# Side-chain changes in an antibody against ribosomal protein S19

The target is eukaryotic ribosomal protein S19: MTRGKLKGIFIDNSLLDMATKNRVKSWSRRSTVLSSWIGKRIDLYNGQKFVPVTVRSYMVGHKLGEYAYTRKKCIHKKKTQKRK

The starting antibody Fv, numbered sequentially along each chain: VH: QVQLVQSGAEVKKPGSSVKVSCKVSGGTVTSRFANWVRQAPGQGLEWMGRIDTIRGTTNYAQKFQGRVTITADESTSTAYMELSSLRSEDTAVYYCARFFPSLPGHIWGQGTMVTVSS VL: DIQMTQSPSSLSASVGDRVTITCQASQDIKLNLNWYQHKPGKAPNLLISDAYILQTGVPSRFSGSGSGTHFTFTISSLQPEDIATYYCQHDDERSPSTFGQGTKLEIK

This is the structural model for those sequences.
Amino acid sequence: MTRGKLKGIFIDNSLLDMATKNRVKSWSRRSTVLSSWIGKRIDLYNGQKFVPVTVRSYMVGHKLGEYAYTRKKCIHKKKTQKRK
Amino acid sequence: QVQLVQSGAEVKKPGSSVKVSCKVSGGTVTSRFANWVRQAPGQGLEWMGRIDTIRGTTNYAQKFQGRVTITADESTSTAYMELSSLRSEDTAVYYCARFFPSLPGHIWGQGTMVTVSS
Amino acid sequence: DIQMTQSPSSLSASVGDRVTITCQASQDIKLNLNWYQHKPGKAPNLLISDAYILQTGVPSRFSGSGSGTHFTFTISSLQPEDIATYYCQHDDERSPSTFGQGTKLEIK
């Protein structure tokens, strides 16, 4: 079940290996970045592919997904008449 | 071997503007931010600003606010820094850098010498 | 903008010496501090990120420590190729970044 929709700290099971590994693959954009992860690497799914995220100190306490940006390049047609 | 290739050296007159380009060459860089740093002769490194190449938002050092404009063109993987109202103290080597996070994560361009003289 | 103050401004040491450079921030920057090496004619080279994370390919004689407002960079055993100017930098990717004024390191 979904439990990470609240304001609490959420850590997906795929990221538990960060305790012993320096590089982990995960789909969990909603997990909170922990300070013990600084300097380690997460290959995070962005909706299309896995992109590398090296954990930096300023990321701690924020959602991991904020740092695995989703490029809209393949959807490059930005609503050019953006405003109505 | 991904590189950042900057435009060539320029000689400018006081009061004019300069626009330095920084193109990703030899592959794809996944870094989000493009930063600009300069070094005047005999001086230290000086951070000028950055652009978030995804959101298009910028941050500038207070010293350069109002004179610097940083832009990016994702279709050509090129960032630009334009400095206006040039003075002799703007004579410096200008570097672009792509920070965070991938291999090669902290890539710097070769530098562009800009000389401002009357 | 946050101010970064390095000490000393210059330093001479012998090969094999332990070298220490300090950096002080004008406000709490947590661990958001990088250390760069800059040699003439080359681009700056990131040695340490996030106060203490050694970058790939950087020799283990380089280290960093500290948090908040006070940070230390150490070369455990100085080598001839370490002649350079060293900079601390505040960078949290959310606010304007700042470099310290630099420390010029020379070998006696």
């Amino acid at each position: 079940m979904t439990r990470g929709k609240l304001k609490g700290i959420f850590i997906d099971n795929s990221l538990l290996d960060m305790a012993t590994k320096n590089r982990v693959k995960s789909w969990s954009r909603r997990s909170t970045v922990l300070s013990s992860w600084i300097g380690k690497r997460i290959d995070l799914y962005n909706g299309q592919k896995f992109v590398p995220v090296t954990v930096r100190s300023y990321m701690v306490g924020h959602k991991l997904g904020e740092y695995a940006y989703t490029r809209k390049k393949c959807i490059h047609k930005k609503k050019t008449q953006k405003r109505k | 071997q991904v590189q950042l290739v900057q435009s060539g050296a320029e000689v400018k007159k006081p009061g004019s503007s300069v626009k330095v380009s920084c193109k990703v060459s030899g592959g794809t860089v996944t870094s989000r931010f493009a930063n600009w740093v300069r070094q005047a002769p005999g001086q230290g490194l000086e951070w000028m600003g950055r652009i978030d190449t995804i959101r298009g938002t910028t941050n500038y050092a207070q010293k350069f606010q109002g004179r610097v404009t940083i832009t990016a063109d994702e279709s050509t993987s090129t960032a630009y820094m334009e400095l206006s109202s040039l003075r002799s103290e703007d004579t410096a080597v200008y570097y672009c850098a792509r920070f965070f996070p991938s291999l090669p994560g902290h890539i710097w361009g070769q530098g562009t010498m800009v000389t401002v003289s009357s | 903008d946050i101010q970064m103050t390095q000490s000393p401004s210059s330093l001479s040491a012998s090969v094999g010496d332990r070298v220490t450079i300090t950096c002080q921030a004008s406000q709490d920057i947590k661990l958001n501090l990088n250390w760069y090496q800059h040699k003439p004619g080359k681009a700056p080279n990131l040695l340490i990120s996030d106060a203490y994370i050694l970058q790939t390919g950087v020799p283990s004689r380089f280290s960093g420590s500290g948090s908040g407002t006070h940070f230390t960079f150490t070369i455990s055993s100085l080598q001839p190729e370490d002649i350079a100017t060293y900079y601390c930098q505040h960078d949290d990717e959310r606010s304007p970044s700042t470099f310290g004024q630099g420390t010029k390191l020379e070998i006696k």

All structures and shifts in binding described here are computed, and none has been checked by experiment.

## 1. Heavy-chain F100L + light-chain I53F + R94K

Heavy-chain Phe100 has no lasting target contact, light-chain Ile53 rests against target Ile38 and Gly39, and light-chain Arg94 hydrogen-bonds to target His62. What happens when all three change?

Predicted binding is greatly reduced. The model cannot place the antibody reliably, so no single change can be blamed, and the starting design remains the current lead.

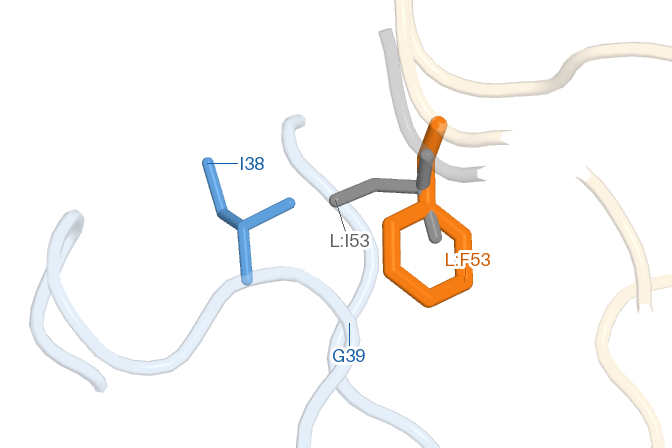
Light-chain I53F beside target Ile38 and Gly39, with the old side chain gray, the new one orange and target residues blue. Only one of the repeated predictions is pictured each time, with dashes for its possible hydrogen bonds; the discussion ignores those that don't recur across predictions.

## 2. Heavy-chain F99D

Phe99, in CDR-H3, makes no consistent contact with the target. Does an aspartate here matter?

The change is predicted to be advantageous, and this variant becomes the current lead. Asp99 has no steady contact either, but the antibody repositions: light-chain Asp91 gains a salt bridge to target Arg56, and light-chain Glu93 moves its hydrogen bond from target Tyr58 to Tyr67. The benefit is probably indirect.

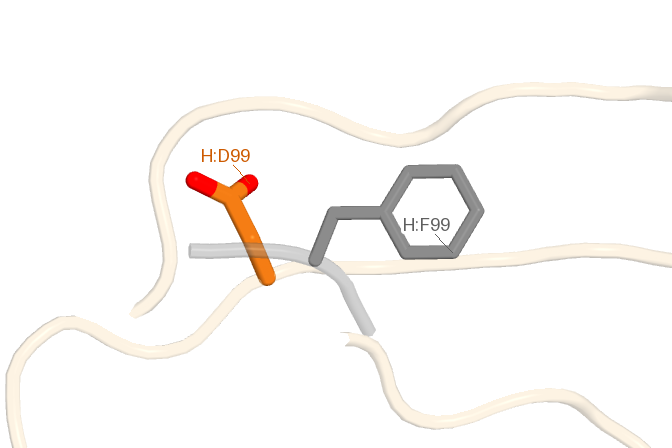
Heavy-chain F99D, with no target residue near enough to draw.

## 3. Light-chain L31V

Leu31, in CDR-L1, hydrogen-bonds to target Ser57 through its backbone. How does valine compare?

Computed binding goes down. Val31 only grazes target Ile38 and Ser57, and the hydrogen bond is gone. Branching close to the main chain may nudge the backbone out of position.

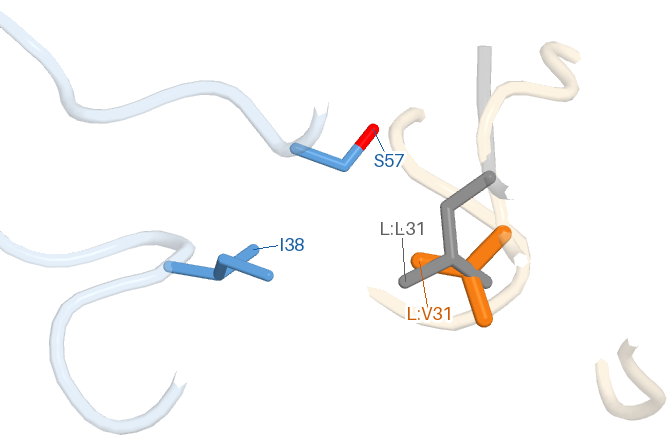
Light-chain L31V with target Ile38 and Ser57.

## 4. Heavy-chain I54L

Ile54, in CDR-H2, lies against target Tyr69. What does its isomer leucine do?

Predicted affinity is higher, and the change joins F99D in the current lead. Leu54 reaches both target Tyr67 and Tyr69. This broader hydrophobic contact may outweigh what is lost: the hydrogen bond from heavy-chain Arg32 to the target Glu66 backbone, and the packing of light-chain Arg94 against target His62.

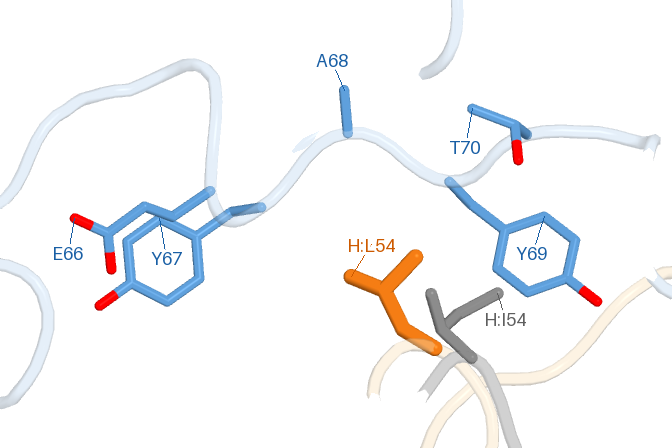
Heavy-chain I54L alongside target residues Glu66 to Thr70.

## 5. Light-chain Y52F

Tyr52, in CDR-L2, just brushes target Ser35 and Ile38. What follows from removing its hydroxyl?

The variant is less likely to bind, by the model. Phe52 settles against target Ile38, but light-chain Glu93 now sits near the similarly charged target Glu66. Repulsion might offset the added packing, though the contacts leave the cause uncertain.

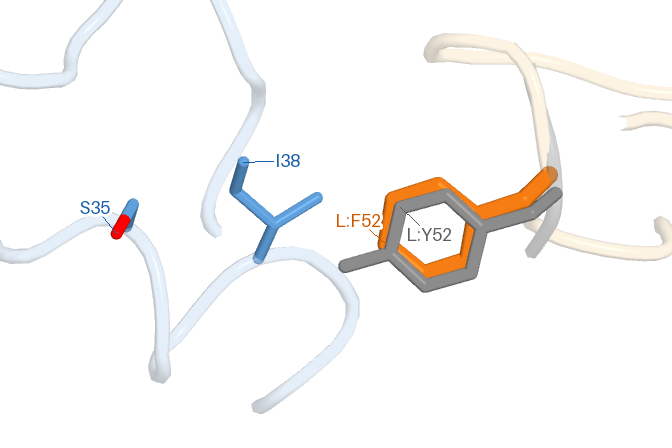
Light-chain Y52F near target Ser35 and Ile38.

## 6. Light-chain E93W

Glu93, in CDR-L3, lies against target Tyr58 and Tyr67 and hydrogen-bonds to the latter. How does tryptophan fare among these rings?

It is predicted to be severely damaging. Trp93 keeps only the Tyr58 contact, and light-chain Asp91 loses its bridge to target Arg56. Light-chain Arg94 gains contacts with target His62 and Tyr67, apparently too little to compensate. The bulky ring probably fits poorly where a carboxylate accepted a hydrogen bond.

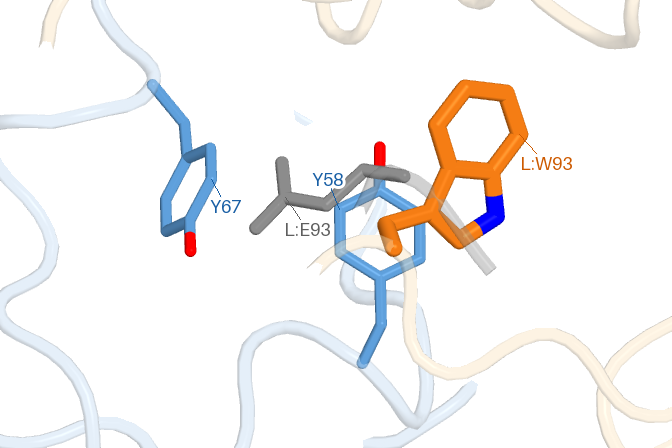
Light-chain E93W with target Tyr58 and Tyr67.

## 7. Light-chain I53K

Ile53, in CDR-L2, covers target Ile38 and Gly39. What if it becomes a charged lysine?

Predicted binding is essentially unchanged, and the current lead keeps isoleucine. In a shifted pose, Lys53 retains both contacts and hydrogen-bonds to the Ile38 backbone. Its hydrocarbon stem plausibly stands in for isoleucine, while the new bond may only repay the cost of shedding water.

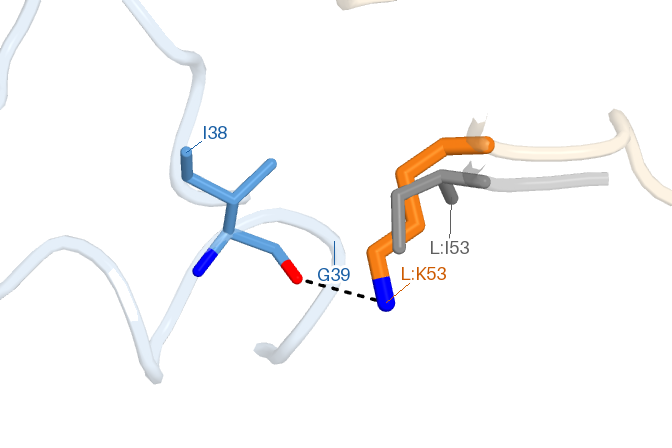
Light-chain I53K beside target Ile38 and Gly39.

## 8. Light-chain D50S

Asp50, in CDR-L2, touches target Ile38, forms a salt bridge with target Arg56, and hydrogen-bonds to the side chain and backbone of target Ser57. What is the effect of serine?

Computed binding goes down sharply. Ser50 keeps the bonds to Ser57, but the antibody moves, and neither this position nor light-chain Asp91 pairs with Arg56. New contacts elsewhere, including a bridge from heavy-chain Arg32 to target Glu66, do not make up for it. The negative charge appears to be central.

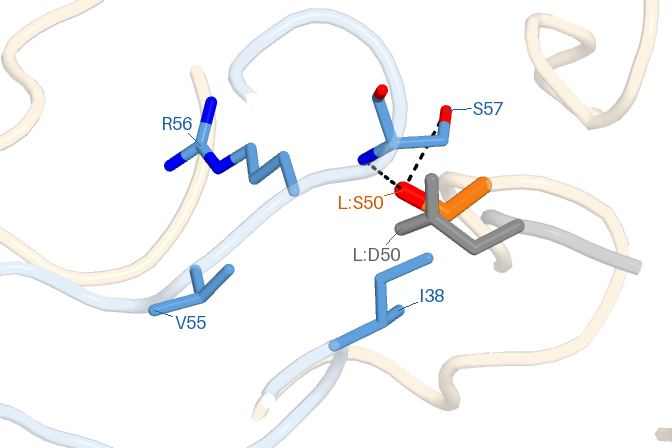
Light-chain D50S with target Ile38, Val55, Arg56 and Ser57.

## 9. Light-chain S49D

Framework residue Ser49 is in faint contact with target Arg56. What comes of placing another acid here?

Predicted affinity is far lower. No reliable complex emerges, so contacts cannot explain the result. One possibility is that a carboxylate next to light-chain Asp50 crowds or repels the groups already holding Arg56.

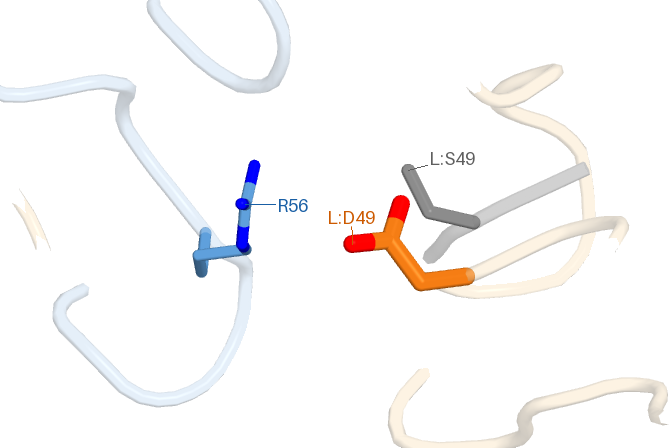
Light-chain S49D near target Arg56.

## 10. Light-chain N32G + N34S + D91N

Asn32 hydrogen-bonds to target Ser57 and the Tyr58 backbone, while Asn34 hydrogen-bonds to target Arg56 and Asp91 forms a salt bridge with it. How does the combination perform?

The model finds it much less likely to bind. The pose shifts, leaving Gly32, Ser34 and Asn91 merely skimming target Ser57, Arg56 and Tyr58, respectively. Shorter side chains and a lost charge probably dismantle this polar network, although their shares cannot be separated.

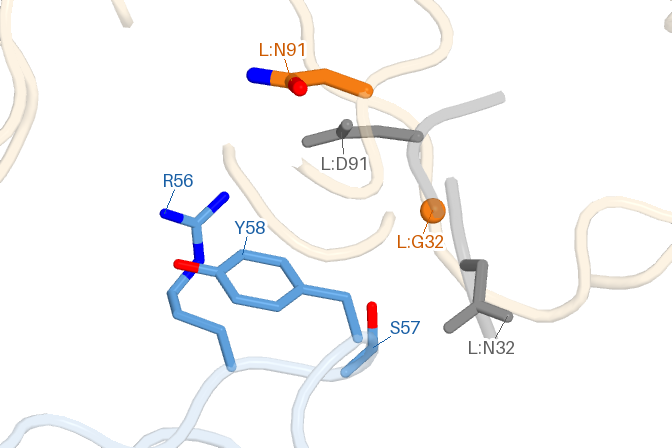
Light-chain N32G + D91N with target Arg56, Ser57 and Tyr58.

## 11. Light-chain D50G

Asp50 engages target Ile38, Arg56 and Ser57 in the current lead. What does glycine do in its place?

The change is predicted to be highly damaging, and the model finds no dependable arrangement of the complex. Glycine offers neither charge nor side-chain hydrogen bonds, which fits the inference from serine that this site needs its carboxylate.

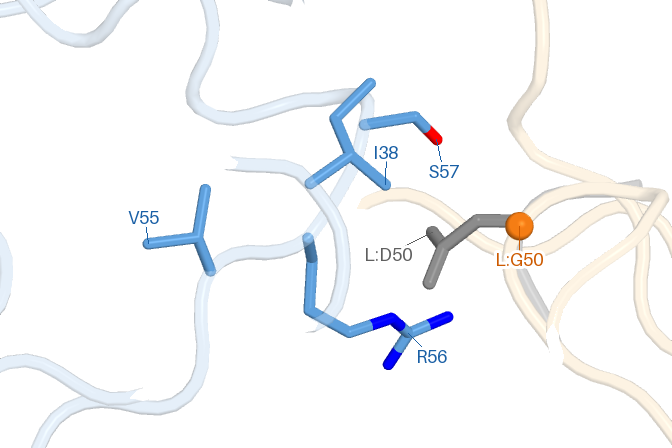
Light-chain D50G laid onto the earlier design's pose, with target Ile38, Val55, Arg56 and Ser57.

## 12. Heavy-chain G56L + S102A + light-chain D50G

Heavy-chain Gly56 has no persistent target contact, heavy-chain Ser102 touches target Pro52, and light-chain Asp50 holds target Arg56 and Ser57. What is the joint effect?

Predicted binding is again greatly reduced, with no trustworthy placement. D50G does this by itself, so the variant says little about the heavy-chain changes.

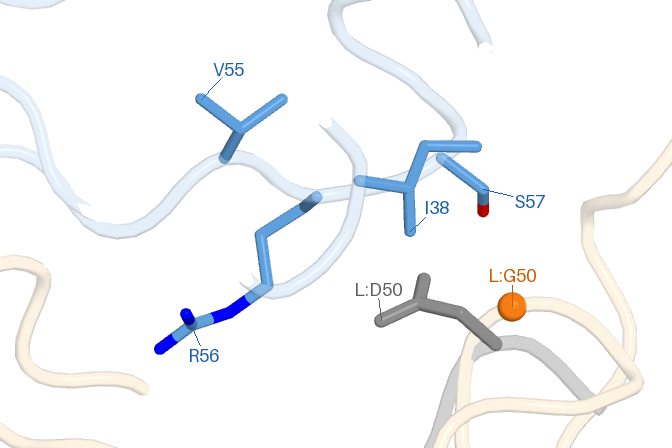
Light-chain D50G among target Ile38, Val55, Arg56 and Ser57.

## 13. Heavy-chain R55K + light-chain I53V + R94M

Heavy-chain Arg55 forms a salt bridge with target Glu66, light-chain Ile53 covers target Ile38 and Gly39, and light-chain Arg94 hydrogen-bonds to target His62. How do their replacements compare?

Predicted affinity is lower. Val53 keeps its packing, but Lys55 and Met94 have no stable target partners. The antibody also shifts, breaking contacts that include the bridge from light-chain Asp91 to target Arg56. Lost polar interactions are a likely cause, though no change is isolated.

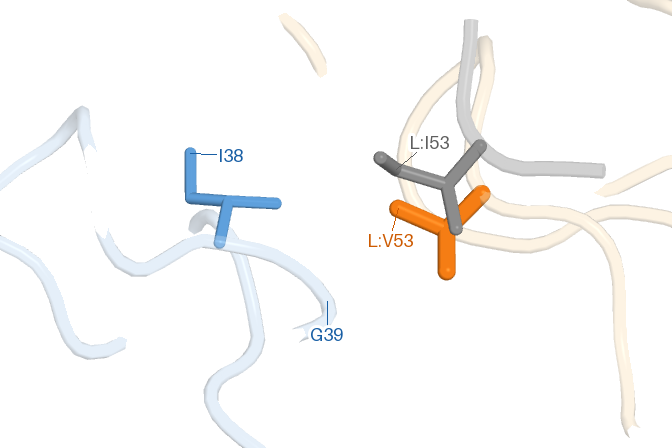
Light-chain I53V beside target Ile38 and Gly39.

## 14. Heavy-chain R55E

Arg55, in CDR-H2, pairs with target Glu66. What happens when its charge is reversed?

Computed binding goes down. Glu55 makes no lasting contact, and in the altered pose light-chain Asp91 and Glu93 lose their bonds to target Arg56 and Tyr67. Lysine also lost the Glu66 pairing in variant 13, so arginine's reach may matter as well as its charge.

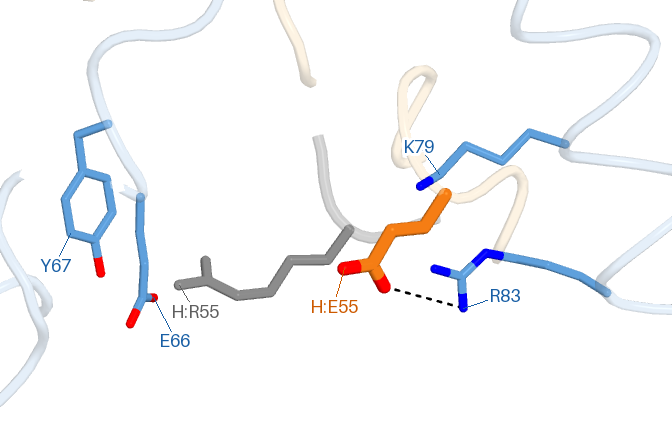
Heavy-chain R55E with target Glu66, Tyr67, Lys79 and Arg83.

## 15. Heavy-chain L54I + P101I + light-chain D91E

Heavy-chain Leu54 lies against target Tyr67 and Tyr69, heavy-chain Pro101 grazes target Pro52 and Tyr69, and light-chain Asp91 bridges to target Arg56. What results from changing them together?

Predicted binding is improved, making this the current lead. Ile54 gives up Tyr67, but Ile101 joins it against Tyr69. Glu91 keeps the Arg56 bridge and also reaches target Tyr58, while light-chain Arg94 regains packing against target His62. The added contact may outweigh light-chain Glu93 approaching target Glu66, but no single change can take the credit.

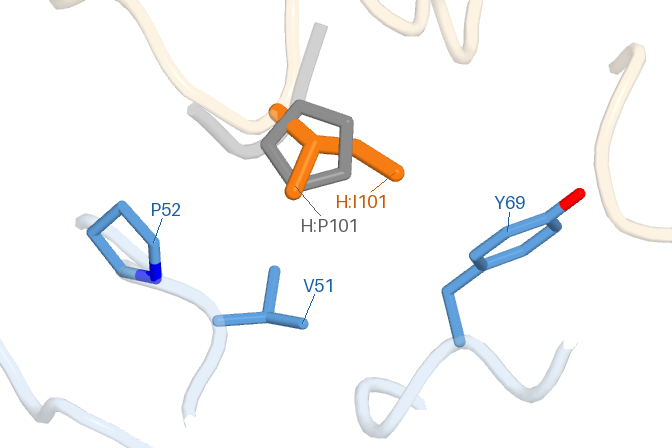
Heavy-chain P101I with target Val51, Pro52 and Tyr69.

## The resulting design and what the target favors

Variant 15 is the best overall, with predicted binding far improved over the start. It carries heavy-chain F99D + P101I and light-chain D91E, with heavy-chain position 54 back at isoleucine.

Its sequence: VH: QVQLVQSGAEVKKPGSSVKVSCKVSGGTVTSRFANWVRQAPGQGLEWMGRIDTIRGTTNYAQKFQGRVTITADESTSTAYMELSSLRSEDTAVYYCARDFISLPGHIWGQGTMVTVSS VL: DIQMTQSPSSLSASVGDRVTITCQASQDIKLNLNWYQHKPGKAPNLLISDAYILQTGVPSRFSGSGSGTHFTFTISSLQPEDIATYYCQHEDERSPSTFGQGTKLEIK

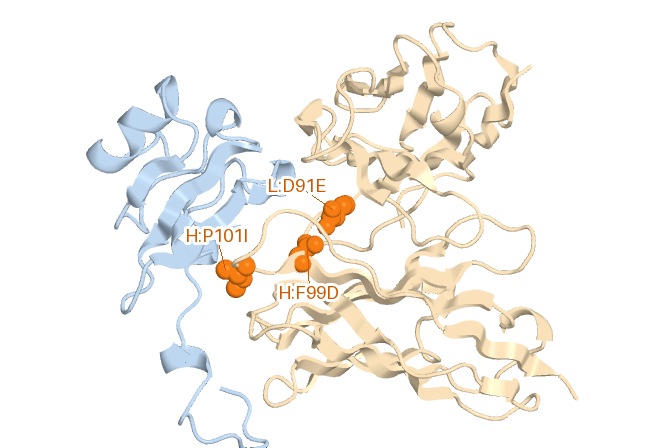
The whole final complex, with the target pale blue, the antibody pale orange and side chains that differ from the start as orange spheres.

Above all, the predictions favor a polar grip on target Arg56, Ser57 and Tyr58. Light-chain Asp50 and an acid at light-chain position 91 pair with the arginine, while light-chain Asn32 and the Leu31 backbone supply hydrogen bonds. They also favor light-chain Glu93 at target Tyr67, heavy-chain Arg55 at target Glu66, and light-chain Arg94, which in the final model engages both target His62 and Glu66.

Around these polar contacts, the model prefers aliphatic side chains at heavy-chain positions 54 and 101 against target Tyr69, and accepts isoleucine or lysine at light-chain position 53 over target Ile38 and Gly39. Aspartate at heavy-chain position 99 seems to help without a steady contact of its own.

The predictions argue against reversing the charge of heavy-chain Arg55. On the light chain, they disfavor removing the Asp50 carboxylate, adding an acid at position 49, stripping the polar network at positions 32, 34 and 91, and placing valine at 31, phenylalanine at 52 or tryptophan at 93.